# Designing a nanobody against ribonuclease VapC

The target is bacterial ribonuclease VapC: MPLYMLDTDISSYIMKRTHEAVLRRLRKTAVSDVCISAITQAELAYGVEVSPRKSQDAEALHEFLRYVQVLGFPSEAGTDYAQIRAHLKQRGTMIGANDLLIAAHARALKLTLVTNNTREFSRVPGLTLENWAAPARAR

The starting nanobody binder, numbered sequentially rather than by an antibody scheme: QLQLVESGGGLVQAGGSMRLSCAASGSIRIYSMGWHRQAPGKQRELVAAIELLGEKYDDSVKGRFTISRDNTKNTVYLQMNSLKVEDTAVYYCARIPALPGSENYWGQGTQVTVSS

Backbone model:
């Protein structure tokens, strides 16, 4: 059973090997504890589709997917999605549509969402966050 | 097109050490890289790889060989210690594609000969 859901930006950092702090934390984390949403998989696949280096980026995505579980968006997360969307609309603090789905997915499954976009995701009530890209002082 | 050039091979006595280098013509940061070897009359076999989450080694070289990379120099290394006569082979640097069925990108190879 996974403990951590990676968001799209963190997944891209791992795939492209651009952030050593993220890679170090992933190496110390059991493979069975890490997942991504199928929404994240779709966003990464779109990034490959439009890439000027499509073949290179497709290989990087394939390698990344060997090390994470991909979870389908469960019907139960629809309630989380609706609650989060209503909450954010009421406060005028809406986040991106796909980020909203990812947040709902992680919250429904009680997973910690790993993100470098903590300003936006912190707006989501009942969602536990970690930033693996942050300086090492955070534990 | 990425090009790979191996160096550092030669003749060494059993028990000795040798370091192979593989210089790439461009960035290798996002690639899995490896060293393979081919002894006379045998098929090319994986010796060591450096992948996204770590390194892997053939059982025959574990504890003796270390793969590493320097992405700022676009270079992959193979440190070979406690060399044995059975390590004699042509050693090839490779970019290992993640997609099934894709061919490796190979260097020209460098000969390693371990004498008793």
């Amino acid at each position: 059973m996974p403990l951590y859901m990676l968001d799209t930006d963190i997944s891209s950092y791992i795939m492209k090997r651009t952030h050593e702090a993220v890679l170090r934390r992933l190496r110390k984390t059991a493979v069975s504890d890490v997942c991504i949403s199928a929404i994240t998989q779709a966003e990464l696949a779109y990034g490959v589709e439009v890439s000027p280096r499509k073949s290179q980026d497709a290989e990087a995505l394939h390698e990344f997917l060997r090390y994470v579980q991909v979870l389908g968006f469960p019907s139960e997360a629809g309630t989380d999605y609706a609650q989060i969307r209503a909450h954010l609309k009421q406060r005028g603090t809406m986040i991106g549509a796909n980020d909203l789905l990812i947040a709902a997915h992680a919250r429904a499954l009680k997973l910690t969402l790993v993100t470098n976009n903590t300003r936006e995701f912190s707006r989501v009530p009942g969602l536990t966050l970690e930033n693996w890209a942050a300086p090492a002082r955070a534990r | 097109q990425l090009q790979l050039v191996e160096s550092g091979g030669g003749l060494v006595q059993a028990g000795g050490s040798m370091r192979l280098s593989c210089a790439a013509s461009g960035s290798i940061r996002i690639y899995s890289m490896g060293w393979h070897r081919q002894a006379p009359g045998k098929q090319r076999e994986l010796v060591a790889a450096i992948e996204l989450l770590g390194e892997k080694y053939d059982d025959s070289v574990k504890g003796r060989f270390t793969i590493s990379r320097d992405n700022t120099k676009n270079t992959v290394y193979l440190q070979m210690n406690s060399l044995k006569v059975e390590d004699t082979a042509v050693y090839y640097c490779a970019r290992i594609p993640a997609l099934p069925g894709s061919e490796n990108y190979w260097g020209q190879g460098t000969q390693v000969t371990v004498s008793s």

All structures and binding changes here are computed predictions, not measurements.

## Round 1

Problem: Is predicted binding up, down or flat after p.Arg29Tyr + p.Leu52Glu, in the binder's CDR1 and CDR2 loops?

Solution: Down, so the starting design remains the baseline. An aromatic ring replaces a positive charge, and an acid replaces a hydrophobic side chain. Neither design has a reliable placement on the target, so contacts cannot explain the drop.

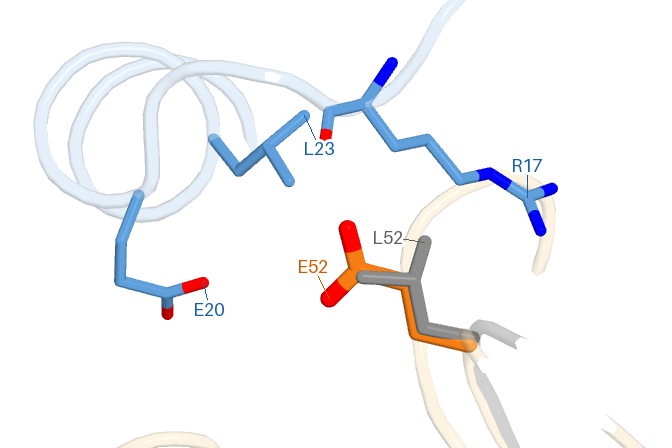
The p.Leu52Glu site near target Arg17, Glu20 and Leu23, old binder laid onto the new pose, with the old side chain gray, the new one orange and target residues blue. Dashes in these pictures mark polar contacts in a single prediction; the discussion ignores those that don't recur across predictions.

## Round 2

Problem: Compare p.Ser32Tyr + p.Pro97Asp with the baseline: which is expected to bind more tightly?

Solution: The baseline. The variant adds bulk to CDR1 and exchanges a rigid CDR3 proline for an acid. How either design docks is uncertain, and the two effects cannot be separated.

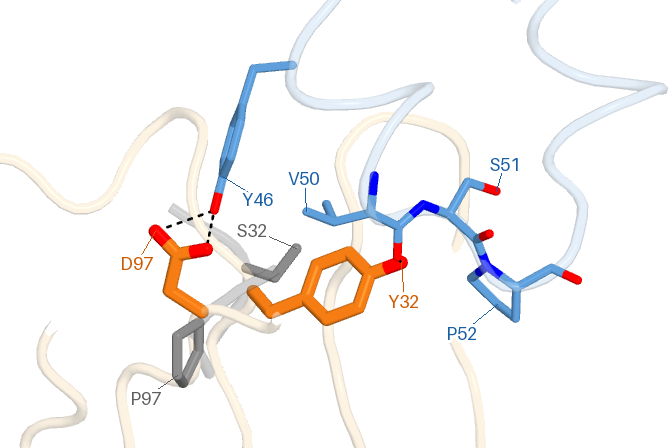
The p.Ser32Tyr + p.Pro97Asp sites, overlaid in the new pose, with target Tyr46, Val50, Ser51 and Pro52.

## Round 3

Problem: Does the p.Glu51Leu + p.Leu52Gln variant bind VapC more tightly than the baseline?

Solution: No, predicted binding is weaker. CDR2 loses a negative charge, and its leucine effectively moves back one position, leaving a polar amide behind. No dependable pose emerges.

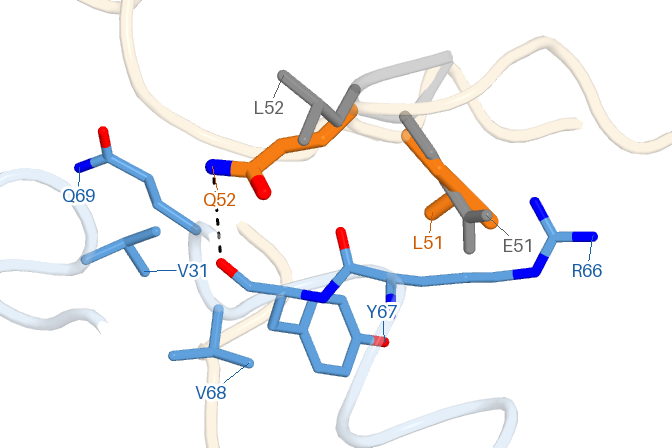
The p.Glu51Leu + p.Leu52Gln sites, overlaid in the new pose, with target Arg66, Tyr67 and Gln69.

## Round 4

Problem: Does p.Arg29Glu reduce the binder's predicted affinity?

Solution: Yes, it does. Reversing this CDR1 charge could be electrostatically unfavorable, but with both placements uncertain, no target partner can be identified.

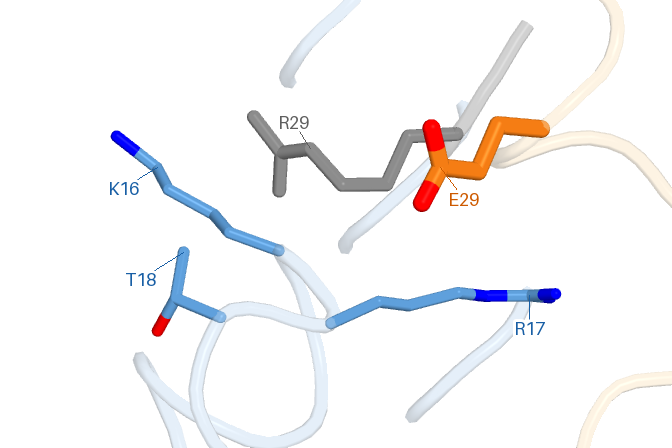
The p.Arg29Glu site with target Lys16, Arg17 and Thr18.

## Round 5

Problem: Would you expect p.Ile30Gln + p.Leu52His to make a better or a worse binder?

Solution: A worse one, by prediction. CDR1 and CDR2 each trade a hydrophobic side chain for a more polar one. Polar groups generally cost more to bury, though the docking is too doubtful to show burial here.

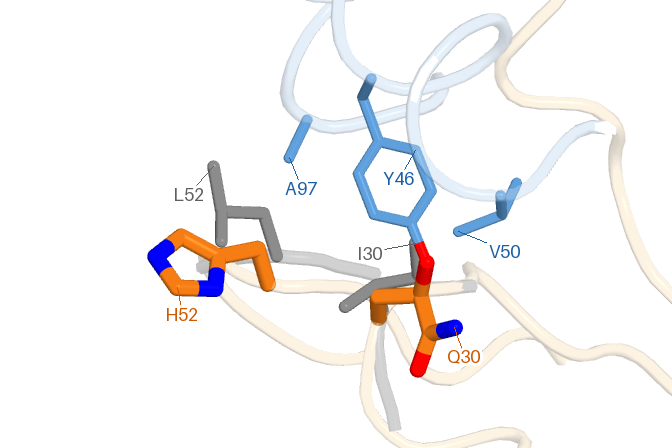
The p.Ile30Gln + p.Leu52His sites, overlaid in the new pose, with target Tyr46, Val50 and Ala97.

## Round 6

Problem: Up, down or flat: where does modelled binding go after p.Arg29Phe + p.Tyr31Asp?

Solution: Down. CDR1 gains a ring at one position, loses one at another and becomes more negative. There is no trustworthy interface from which to read a cause.

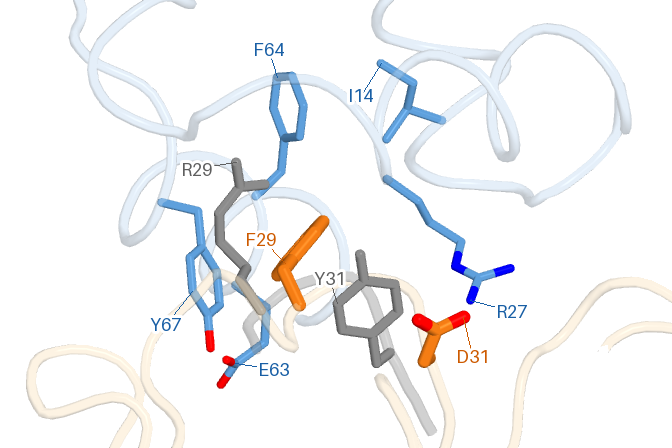
The p.Arg29Phe + p.Tyr31Asp sites, overlaid in the new pose, with target Ile14, Arg27, Glu63, Phe64 and Tyr67.

## Round 7

Problem: Set p.Glu51Ser + p.Leu52Arg beside the baseline: which holds the target more tightly?

Solution: The baseline is predicted to. Removing an acid and adding arginine makes CDR2 more positive, yet the binder's placement stays unresolved.

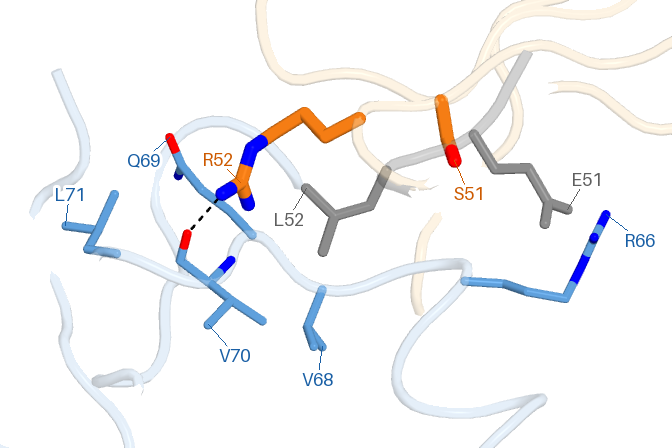
The p.Glu51Ser + p.Leu52Arg sites, overlaid in the new pose, with target Arg66, Gln69 and Leu71.

## Round 8

Problem: Does p.Leu52Arg alone give tighter binding than the baseline?

Solution: No, computed binding is weaker, again without a settled pose. This isolates binder position 52, where leucine outperforms arginine. Every variant with a polar or charged replacement there has lost, suggesting a preference for a hydrophobic side chain.

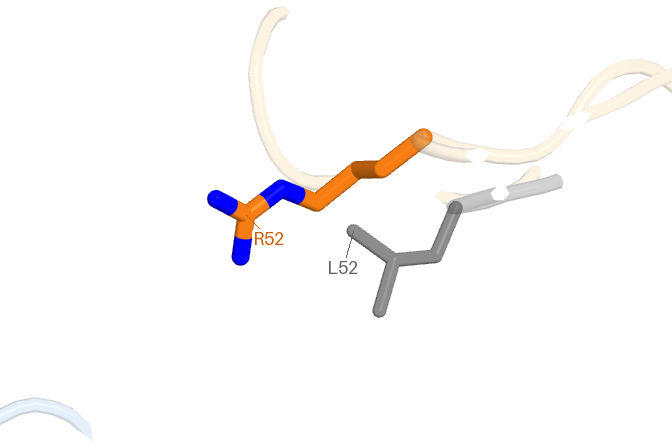
The p.Leu52Arg site, overlaid in the new pose, with no target residue near enough to draw.

## Round 9

Problem: Does p.Arg29Ser lower affinity for the target?

Solution: Yes, predicted affinity falls, and the starting design is still the baseline. Serine and glutamate have each lost as single substitutions, so arginine's length or positive charge may matter, although the uncertain docking cannot confirm this.

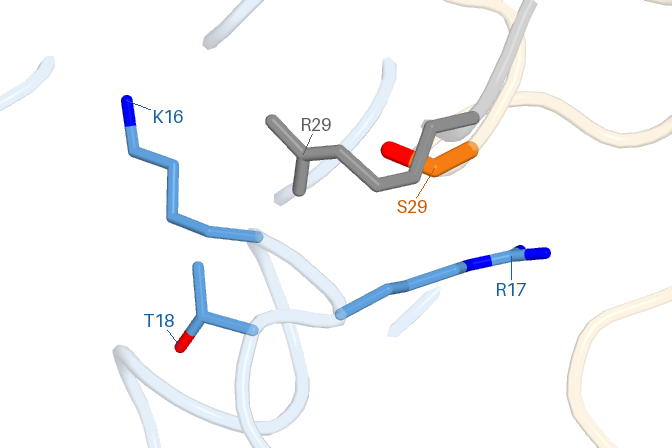
The p.Arg29Ser site with target Lys16, Arg17 and Thr18.

## Round 10

Problem: How would you assess p.Ala98Tyr in CDR3: a better or a worse binder?

Solution: A far better one in the prediction, and it becomes the baseline. The binder now takes a well-defined pose. Its Tyr98 lies against His62, Glu63 and Arg66 on a target helix, hydrogen-bonds to Glu63, and makes a backbone hydrogen bond to target Glu59. The broad ring plausibly anchors the loop by covering surface that alanine's methyl group cannot reach.

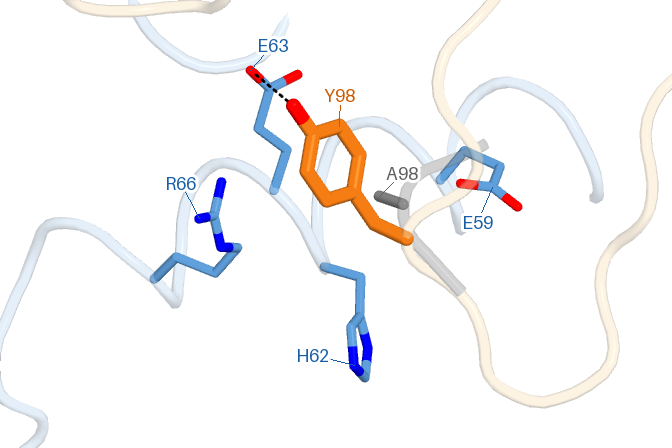
The p.Ala98Tyr site with target Glu59, His62, Glu63 and Arg66.

## Round 11

Problem: Is predicted binding up, down or flat after p.Pro97Ser + p.Tyr98Ala in CDR3?

Solution: Sharply down, so the baseline stands. Binder Ser97 hydrogen-bonds to target Glu59, which proline only grazes, but Ala98 loses tyrosine's packing against target Arg66 and its bond to Glu63.

Hydrogen bonds from binder Ser32 to target Arg17 and from the binder's Leu99 backbone to target Glu59 also disappear. Binder Glu51 gains a bond to target Tyr67 and escapes the like charge of Glu63, apparently too little compensation. Losing the ring is a likely contributor, given round 10, but serine's effect is not isolated.

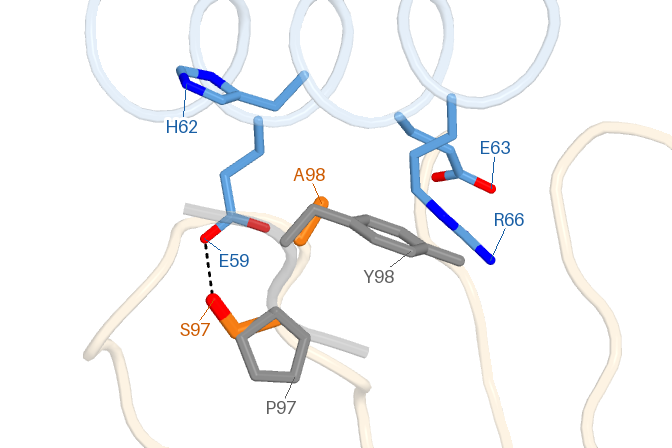
The p.Pro97Ser + p.Tyr98Ala sites with target Glu59, His62, Glu63 and Arg66.

## Round 12

Problem: Which should bind more tightly, p.Ile30Val + p.Leu99Val or the baseline?

Solution: The variant is predicted to, and both substitutions carry forward. In CDR1, Val30 rests against target Lys16 and Gln56, as isoleucine does. In CDR3, Val99 keeps leucine's packing with target Ala58, Glu59 and His62, and its backbone hydrogen bond to Glu59. Smaller side chains may fit more comfortably, but the unchanged contacts neither explain the gain nor assign it.

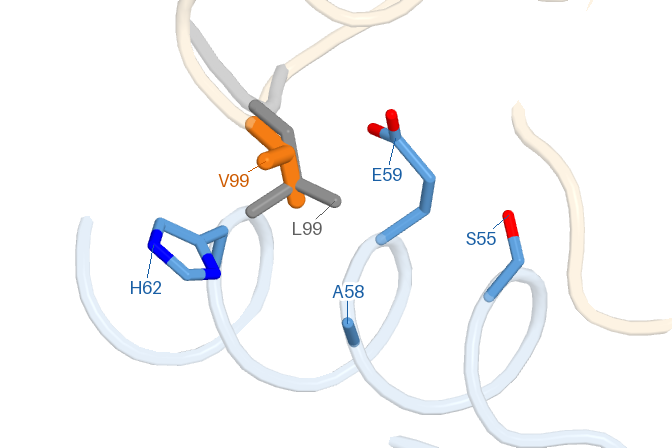
The p.Leu99Val site with target Ser55, Ala58, Glu59 and His62.

## Round 13

Problem: Does p.Glu55Thr in CDR2 tighten binding relative to the baseline?

Solution: No, modelled binding is essentially unchanged, and the substitution is dropped. Neither side chain makes lasting contact with the target, which probably explains why removing the charge matters so little.

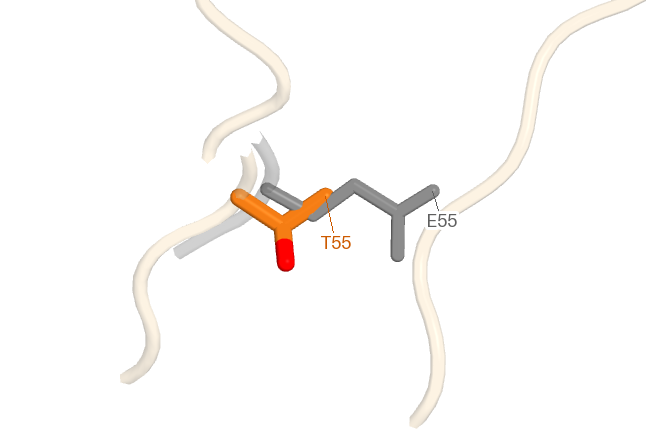
The p.Glu55Thr site, with no target residue near enough to draw.

## Round 14

Problem: Does p.Pro97Ala + p.Ser102Arg in CDR3 reduce predicted affinity?

Solution: No, it raises it, and the pair joins the baseline. Binder Ala97, like proline, only brushes target Glu59. Where binder Ser102 offers Glu59 a hydrogen bond, the longer, positive Arg102 forms a salt bridge. It also packs against target Ser55, hydrogen-bonding to its side chain and backbone.

Elsewhere, binder Glu51 gains a hydrogen bond to target Tyr67, and binder Pro100 meets target His62. The binder gives up Val30's packing with target Lys16, Arg95's salt bridge to target Glu59 and Tyr98's bond to target Glu63. Neither substitution can claim the net gain alone.

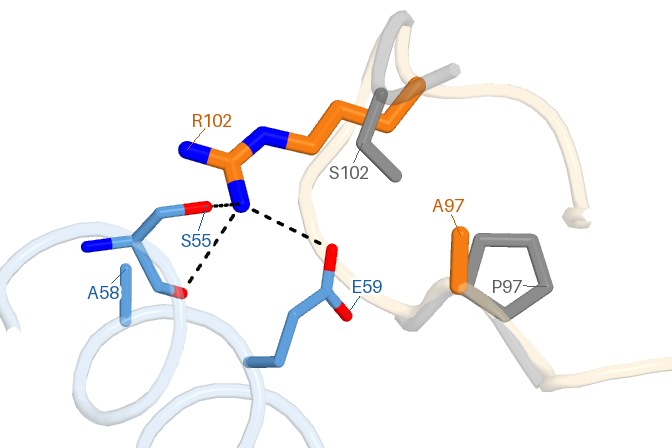
The p.Pro97Ala + p.Ser102Arg sites with target Ser55, Ala58 and Glu59.

## Round 15

Problem: Would you judge the p.Tyr98Ser variant a better or a worse binder?

Solution: Worse, as computed, so tyrosine stays. Serine preserves the backbone bond to target Glu59 and packing with His62 and Glu63, but no longer reaches Arg66. Binder Ser32 also loses its bond to target Arg17. Both losses echo the alanine variant in round 11, suggesting that a small hydroxyl side chain cannot stand in for the ring.

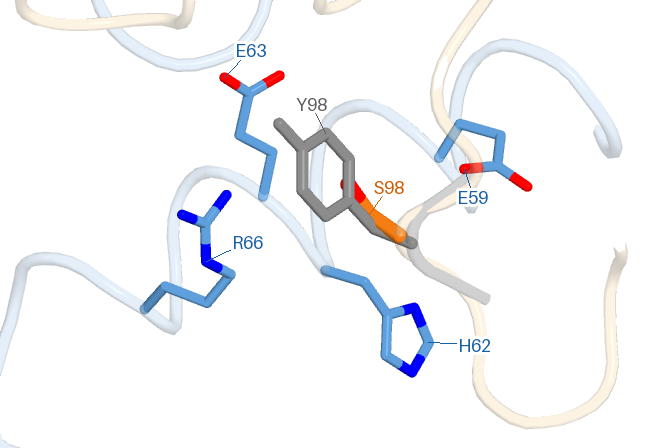
The p.Tyr98Ser site with target Glu59, His62, Glu63 and Arg66.

## Round 16

Problem: Up, down or flat: what is expected of binding after p.Tyr31Asp + p.Arg102Tyr?

Solution: Far down in the prediction, and the pair is discarded. In the baseline, binder Tyr31 lies against target Gln56 and Glu59, while binder Arg102 pairs with that same glutamate. The variant has no reliable pose at all. Adding an acid near Glu59 while removing a positive partner may create repulsion, though each substitution's share is unknown.

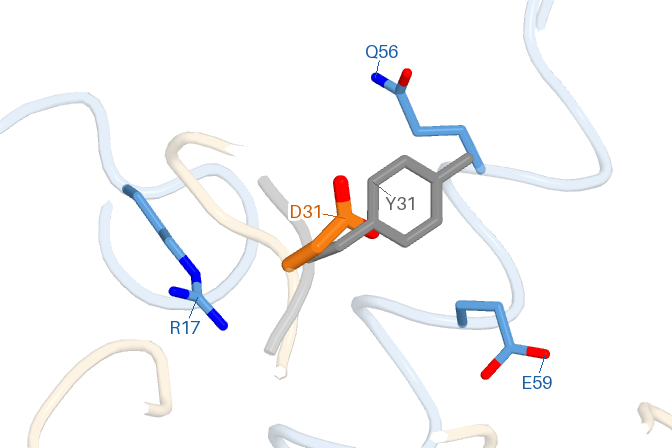
The p.Tyr31Asp site, with the variant laid onto the earlier design's pose, beside target Arg17, Gln56 and Glu59.

## Round 17

Problem: Compare p.Arg29Ser + p.Pro100Leu with the baseline: which has the tighter modelled binding?

Solution: The baseline, which is kept. Binder Arg29 hydrogen-bonds to the backbone of target Lys16 and Arg17, whereas the short serine scarcely reaches Arg17. In CDR3, leucine fails to maintain proline's contact with target His62. Binder Tyr98 regains its bond to target Glu63, but binder Tyr31 loses its packing with target Glu59. Either substitution could contribute.

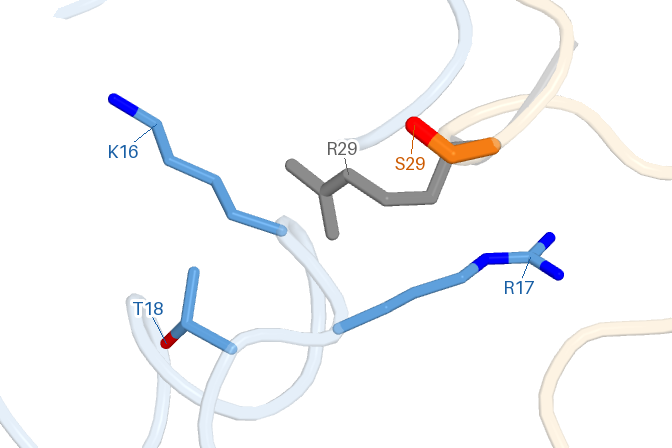
The p.Arg29Ser site beside target Lys16, Arg17 and Thr18.

## Round 18

Problem: Does the p.Arg102Thr variant bind the target more tightly than the baseline?

Solution: No, predicted binding is about the same, so arginine stays. Threonine gives up the contacts with target Ser55 and the salt bridge, merely skimming Glu59, while binder Tyr98 recovers its hydrogen bond to target Glu63. That bond may compensate, or arginine's contacts may be worth less than they appear, as is common for polar interactions competing with water.

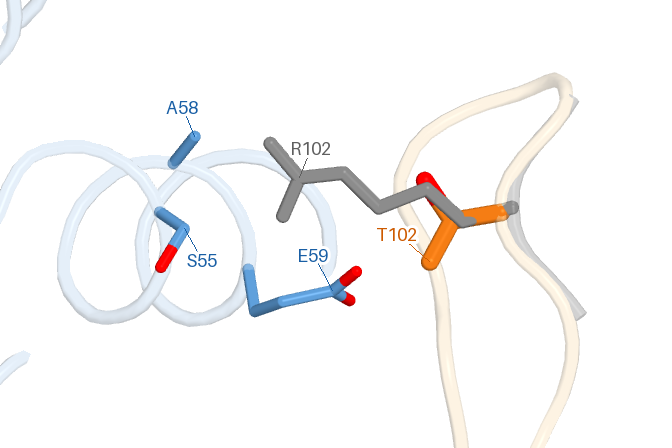
The p.Arg102Thr site with target Ser55, Ala58 and Glu59.

## What the predictions favor

The best design comes from round 14 and is predicted to bind far better than the start. It carries p.Ile30Val + p.Pro97Ala + p.Ala98Tyr + p.Leu99Val + p.Ser102Arg.

Its sequence: QLQLVESGGGLVQAGGSMRLSCAASGSIRVYSMGWHRQAPGKQRELVAAIELLGEKYDDSVKGRFTISRDNTKNTVYLQMNSLKVEDTAVYYCARIAYVPGRENYWGQGTQVTVSS

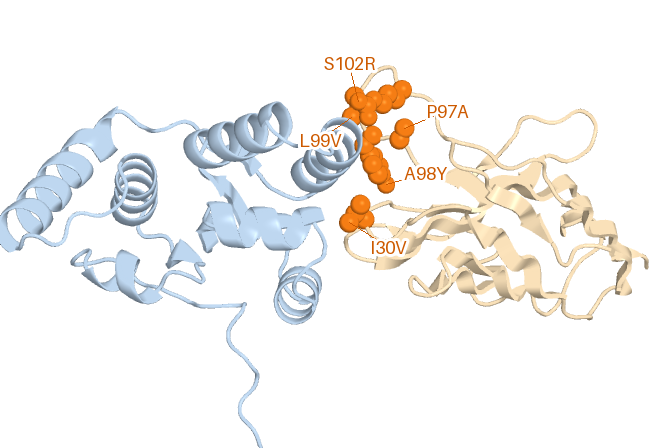
The whole final complex, target pale blue and binder pale orange, with side chains that differ from the start as orange spheres.

Above all, the predictions favor a large aromatic side chain at binder position 98, where tyrosine spans target His62, Glu63 and Arg66. Beside it, compact, nonpolar Val99 and Pro100 extend the packing along the target helix, and the binder backbone at 98 and 99 bonds to target Glu59. Binder position 102 accepts arginine or threonine, so its salt bridge appears optional. The valines at 30 and 99 are supported only as a pair, as are Ala97 and Arg102.

In CDR1, the favored Arg29 reaches the target backbone at Lys16 and Arg17, binder Val30 and Tyr31 cover target Gln56, and binder Ser32 bonds to target Arg17 and Glu63. CDR2 supplies hydrophobic packing: Leu52 against a target patch including Ile14, Phe64 and Tyr67, and Leu53 against target Leu26, Arg27 and Tyr67.

The predictions argue against shrinking binder Tyr98, replacing Arg29, or making Leu52 charged. From paired substitutions only, they also disfavor neutral polar residues at 52 and an acid at 31, close to the target's Glu59.